The target is a SnoaL-like domain-containing protein.

Target sequence: MTEQPPAAISAFIDTTNAGDTAGFVAAFTDDAYVRDGSREFTGRAGVADWDGTDNIGVGMHFDLLGWEATDVDTYVLTIRATSRRFNGTGDLVLTVRGDLIARLEIG

Starting nanobody, numbered sequentially along the chain: QVQLQESGGGLVQAGGSLRLSCTTSGFTHPVLSMSWFRQAPGEEREFVGAILAVGGRTDYADSVKGRFTISRDNAKNTFYLQMNSLKTEDTAVYYCARVESLSPAEGTYVWGQGTQVTVSS

The predicted pose of the binder on its target:
């Protein structure tokens, strides 16, 4: 039986796969931080920018292959990502606050 | 800065074995997954296999299935590629690699320097 991930992880995956841009941004805290390699984005405006350039805006689809807590409120997700710009399997690190995502880090 | 460093390459006779290591440093979070690639002269880099974060699941290219095994030692921040029943066509520079960014502008992977494996007949 596959253990259900925290609500924030499910929201991250489900809103991306549904192309739900408003729901995706709303899944983050208002002071959220996103790092994608060396690129940094802050606040919900930053989340929307990243989403448009690297996520929903490029047709991203995630297959969640697994997840693991690595610290209190911090999770590593192993995902298969498919989009117009990226195809591969990698890790994402999510830090949650309550039911929302406070940090997303890639690389 | 983040770094991946391969080691353990060398010259080996066909049918022999080698174990490669990939040590990680400079990452802000635990590194639980890793991919291995290889590149023969004049060829593109070829996927060899990967170990995933969840349950240590592994995946391998058909050309190496049953001969190569990937494992990890989290306490040492090290991943291993055990290569058995080596063939001359396994001769290549072997790299460990990890996804760096989902953005095309950043480059997709962090790569190690590579370690040469030469299989003689």

All structures and binding outcomes described here are computed predictions, not measurements.

Round 1 makes the edit L102D in the binder's CDR3, where L102 rests against target F86 and I106 and forms a backbone hydrogen bond to target D36. L102D is predicted to be unfavorable for binding. The variant has no reliable pose, possibly because a short, charged side chain suits these nonpolar neighbors poorly.

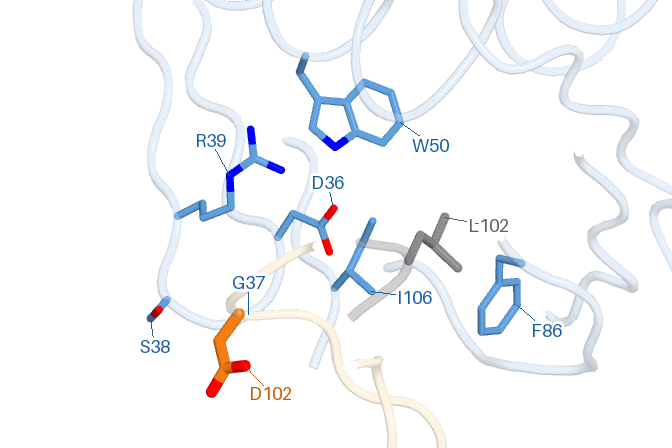
L102D laid onto the earlier design's pose, with the old side chain gray, the new one orange, and target residues including D36, F86 and I106 blue. The close-ups each come from a single predicted structure, whose polar contacts are dashed; the description keeps to bonds found in a majority of the models.

Round 2 tries L102R, replacing the same leucine beside target F86 and I106. Compared with the starting design, the variant is expected to be the weaker binder. It too cannot be placed with confidence, which suggests that the site disfavors charge of either sign.

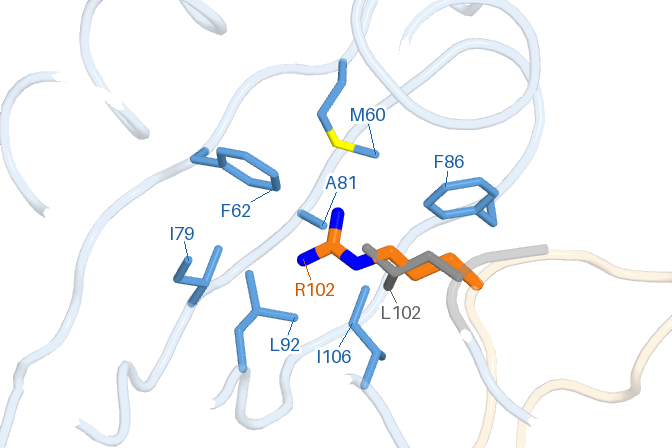
L102R with target M60, F62, F86 and I106.

Round 3 combines V99L and S103N in CDR3. Binder V99 lies against target G90, and S103 hydrogen-bonds to target D54. The variant is predicted to bind better and becomes the best design so far, carrying both edits forward. L99 reaches target F86 and I106 as well as G90, while N103 keeps the bond to D54 and also packs against it. Elsewhere, binder L52 and R57 gain contacts with target L65, and L102 with target W50. The longer leucine may fill nonpolar space, but this round alone cannot separate the edits.

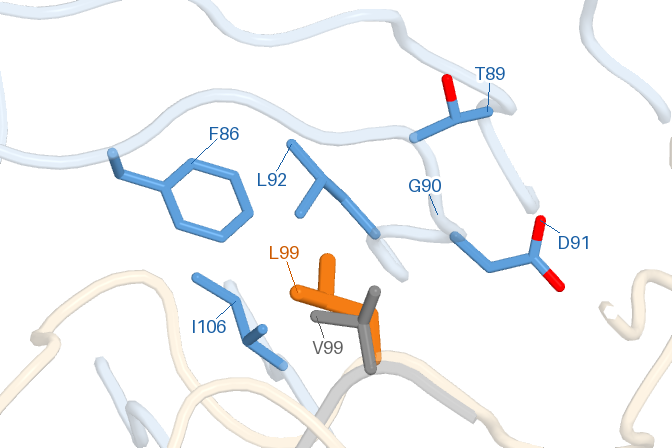
V99L with target F86, G90 and I106.

Round 4 introduces Y109N at a CDR3 tyrosine that only grazes target G88 and T89. Y109N is predicted to be strongly unfavorable, and no dependable pose emerges. Such light contacts do not explain so large a loss; the ring may instead support the shape of the binder's loop.

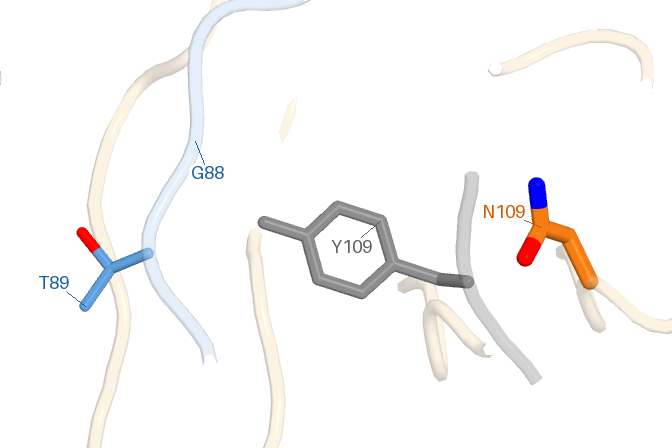
Y109N with target G88 and T89.

Round 5 makes S101N in CDR3, where the serine sits against target D36 and hydrogen-bonds to it. Built from the best design so far, the variant is modelled as the weaker binder. N101 still touches D36 but loses the bond. Binder L102 also loses its contact with target M60, and E106 its bond to the backbone of target S38. New contacts from binder P30 to target T70 and from E100 to target G107 apparently do not compensate. The short hydroxyl probably meets the D36 carboxylate better than a longer amide can.

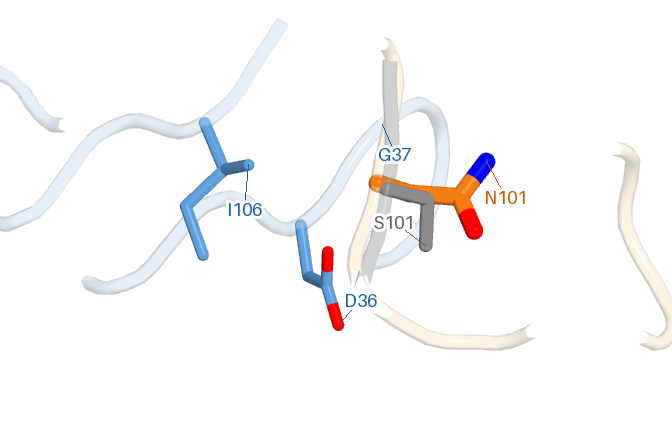
S101N with target D36, G37 and I106.

Round 6 applies N103S, restoring serine where the binder's asparagine touches and hydrogen-bonds to target D54. The variant is predicted to bind about equally, so N103 stays. S103 only brushes target D36, R39 and D54, and binder R57 loses its bond to target L65. These bonds appear to add little, which points to V99L as the likely source of the gain in round 3.

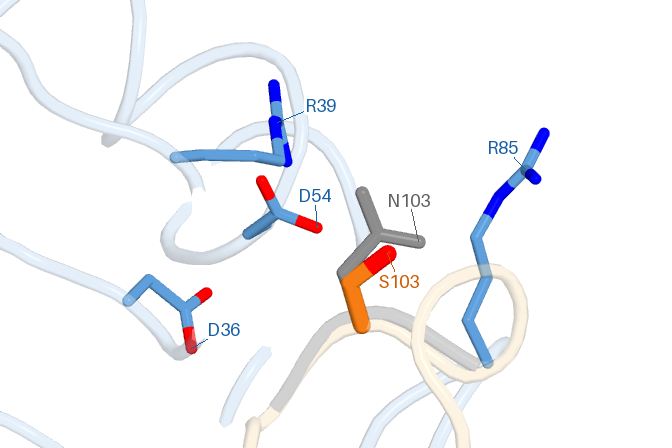
N103S with target D36, R39, D54 and R85.

Round 7 pairs R57L in CDR2 with P104A in CDR3. R57 hydrogen-bonds to the backbone of target L65, and P104 leans on target R85. The pair is predicted to be neutral for binding and is not kept. Neither new residue holds a consistent contact with the target, so both original contacts seem dispensable, although opposing effects could cancel.

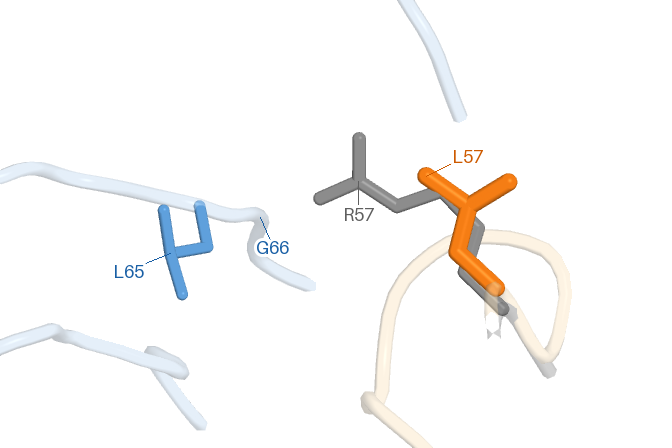
R57L with target L65 and G66.

Round 8 tests S101K at the CDR3 serine that bonds to target D36. Against the best design so far, this variant is computed to be much the weaker binder, and its placement is uncertain. Lysine could in principle pair with aspartate, so the result suggests that size and geometry matter more here than complementary charge.

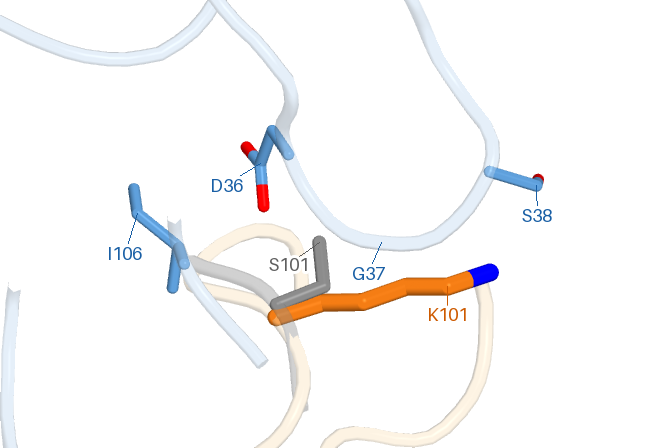
S101K with target D36, G37, S38 and I106.

Round 9 makes L102G. In the best design so far, this CDR3 leucine sits among target W50, M60, F62, F86 and I106, with its backbone bonded to target D36. The variant is predicted to bind far worse and has no reliable pose. Glycine can still offer a backbone bond, so the likely causes are an emptied hydrophobic pocket and a more flexible loop.

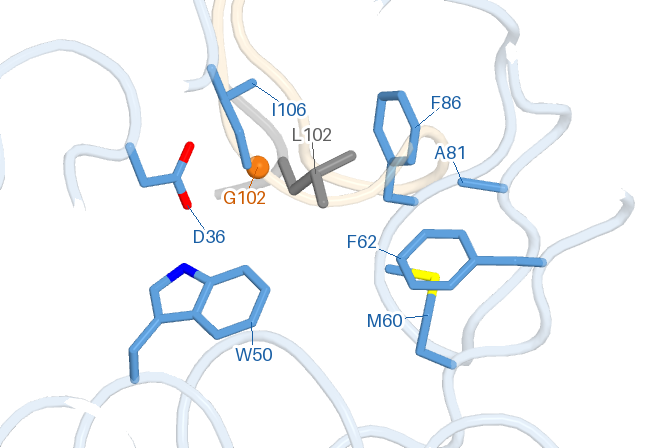
L102G laid onto the earlier design's pose, with target W50, M60, F62, F86 and I106.

Round 10 moves to CDR1 with L32T, at a leucine that contacts target V76. L32T is neutral for predicted binding, and leucine is retained. T32 makes only glancing contact with target V76 and D91, implying that this side chain's packing contributes little.

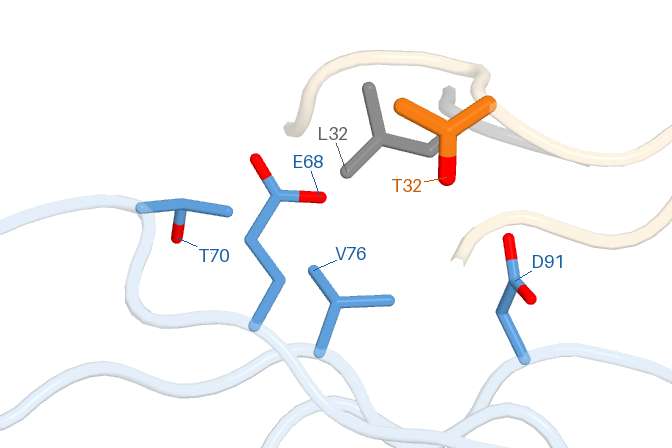
L32T with target E68, T70, V76 and D91.

Round 11 introduces L102Y at the CDR3 leucine enclosed by target W50, M60, F62, F86 and I106. The variant is expected to be a far weaker binder than the best design so far. No trustworthy pose is available, but a rigid ring tipped with a polar hydroxyl may be hard to bury in this pocket.

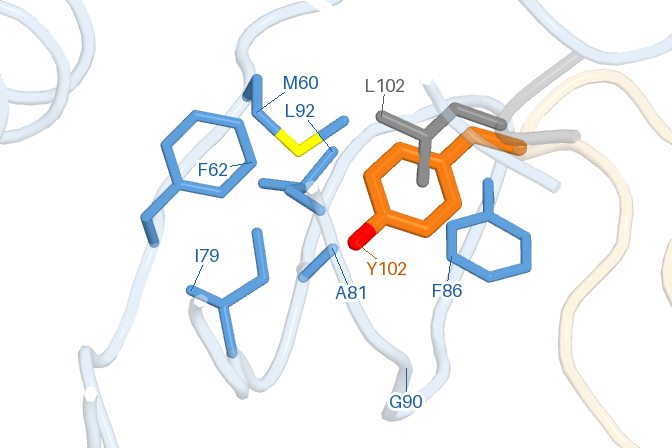
L102Y with target M60, F62, I79, F86 and L92.

Round 12 applies L102R to the same pocket leucine, now in the design carrying L99 and N103. The variant is predicted to bind far worse, again without a settled placement. As in round 2, the cost of burying a charged group among nonpolar side chains is a plausible reason.

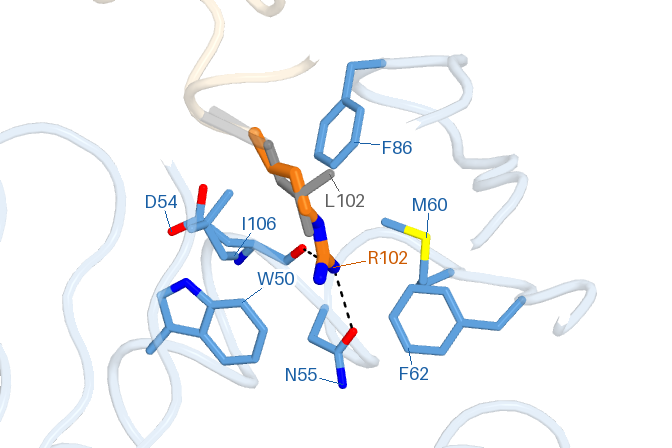
L102R with target W50, D54, M60, F62 and F86.

Round 13 makes E100Y in CDR3, where the glutamate shares a backbone-to-backbone hydrogen bond with target G37. E100Y is predicted to be favorable and is carried forward. Y100 keeps that bond, adds a similar one with target G107, lies against G37 and hydrogen-bonds to the backbone of target S38. Binder E106 gains packing against S38, while R57 loses its bond to target L65. The benefit may come from fuller backbone pairing, or from removing a negative charge near target D36.

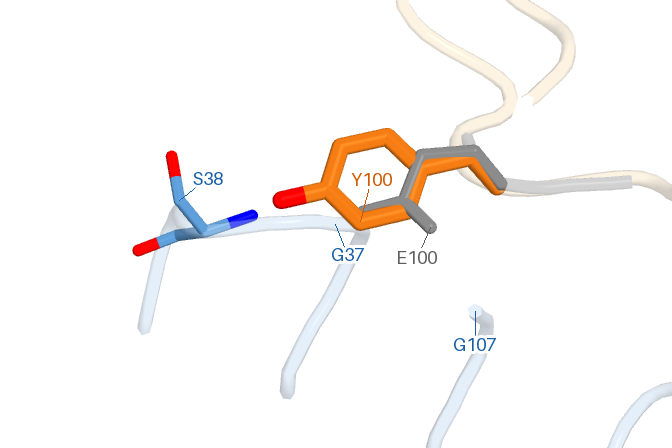
E100Y with target G37, S38 and G107.

Round 14 tries L102W at the leucine that now contacts target W50, M60, F86 and I106. Built from the best design so far, the variant is modelled as the weaker binder. W102 keeps these contacts and the backbone bond to target D36, and also reaches target F62, I79 and L92. However, binder L99, S101 and Y109 lose their packing against target I106, D36 and F86, respectively. The large ring seems to enter the pocket at the expense of the surrounding loop's fit.

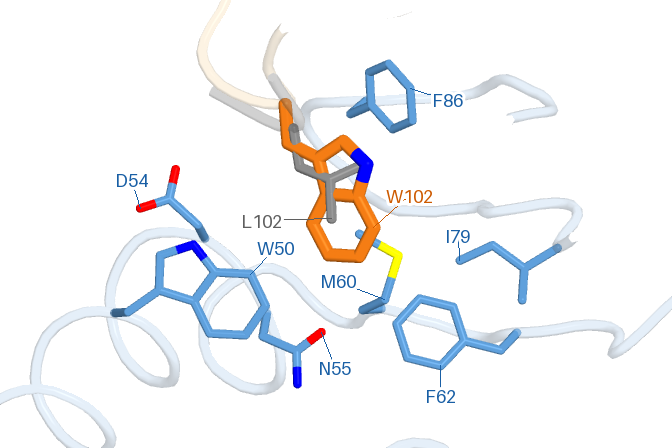
L102W with target W50, M60, F62, I79 and F86.

Round 15 makes T108S at a CDR3 threonine that rests on target F86. The variant is predicted to bind about equally and is not kept. S108 still touches F86, so the threonine methyl group appears unnecessary. Binder R57 and Y109 gain bonds to the backbones of target L65 and T89, while E106 loses its packing against target S38.

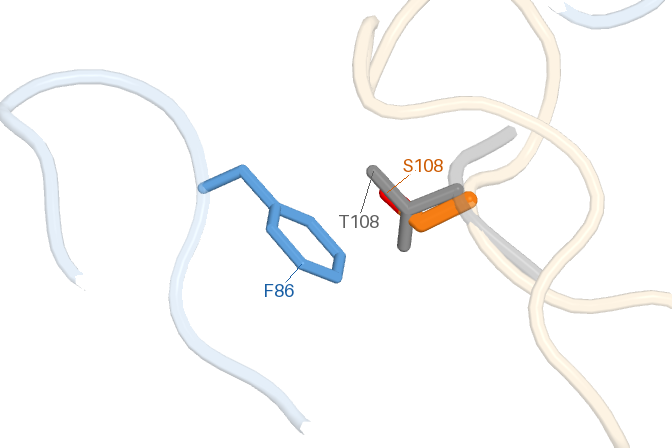
T108S with target F86.

Round 16 makes T108F at the same threonine beside target F86. T108F is predicted to be favorable and joins the best design so far. F108 contacts both R85 and F86 of the target. Binder Y100 gains packing against target G107, and N103 gains contact with target R39 and a bond to D54, whereas L102 loses target W50 and E106 loses R39. The phenyl ring probably covers nonpolar surface that threonine and serine are too small to reach.

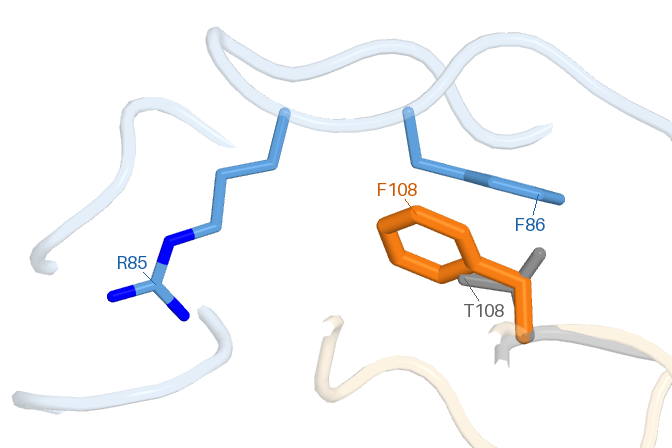
T108F with target R85 and F86.

Round 17 introduces A53G in CDR2, where the alanine lightly brushes target E68, V76, T78 and D91. The variant is computed to be the stronger binder and becomes the best design so far. G53 itself only grazes T78, but in CDR1, P30 now meets target T70, and L32 gains packing against V76 and a backbone bond to D91. Binder V54 loses contact with target G66 and W67. Removing the methyl group may let the two loops settle differently, bringing CDR1 closer to the target's strands.

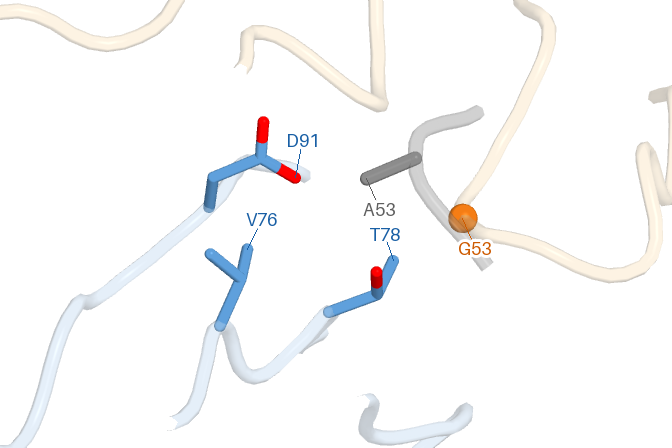
A53G with target V76, T78 and D91.

Round 18 tests Y100R at the CDR3 tyrosine that lies against target G37 and G107 and pairs with their backbones. The variant is predicted to bind about equally, so Y100 stays. R100 keeps both backbone bonds without the packing, and binder F27 loses contact with G107. The gain in round 13 therefore probably owes more to backbone pairing or the loss of glutamate than to the aromatic ring.

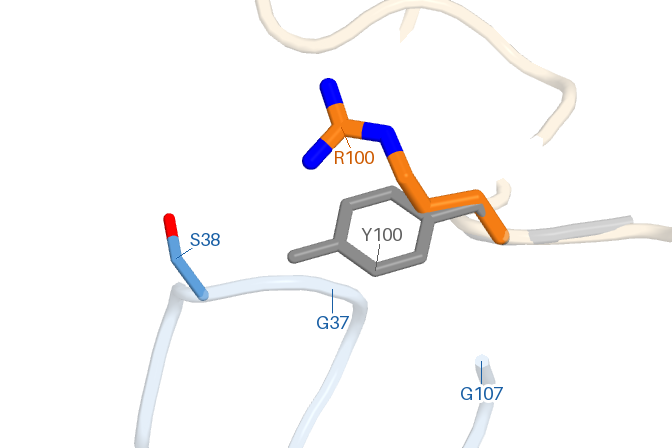
Y100R with target G37, S38 and G107.

The best design overall comes from round 17 and carries A53G, V99L, E100Y, S103N and T108F. It is predicted to bind far better than the starting design, and its interface is modelled with confidence.

Final sequence: QVQLQESGGGLVQAGGSLRLSCTTSGFTHPVLSMSWFRQAPGEEREFVGAILGVGGRTDYADSVKGRFTISRDNAKNTFYLQMNSLKTEDTAVYYCARLYSLNPAEGFYVWGQGTQVTVSS

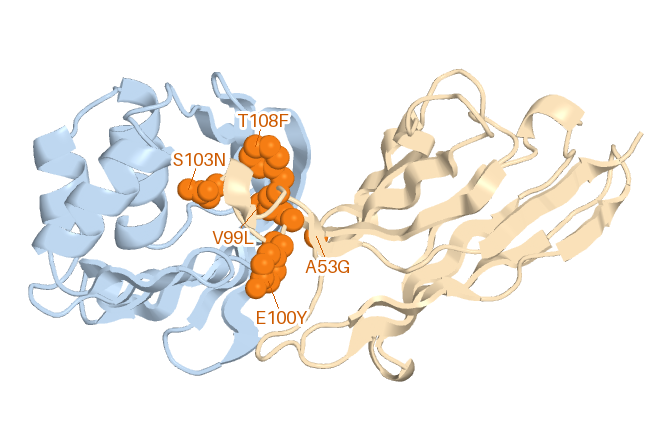
The whole final complex, with the target pale blue, the binder pale orange and the side chains that differ from the start shown as orange spheres.

For this target, the predictions favor a binder whose CDR3 fills the hydrophobic pocket around target M60, F62, F86 and I106. Leucine suits binder position 102 best among the residues tried, supported by leucine at 99 and by phenylalanine at 108 over target R85 and F86. Beside the pocket, they favor serine at 101 to bond with target D36, and tyrosine or arginine at 100, with its backbone paired to target G37 and G107. They also favor keeping tyrosine at 109 and placing glycine at 53. Binder S33 and R98 engage target D91 through hydrogen bonds and a salt bridge, and H29 bonds to target E105, although no edit tests these positions.

Binder positions 32, 57, 103 and 104 appear tolerant of the edits tried. The predictions disfavor charge, glycine or a bulky aromatic ring at 102, longer side chains at 101, glutamate at 100 and asparagine at 109.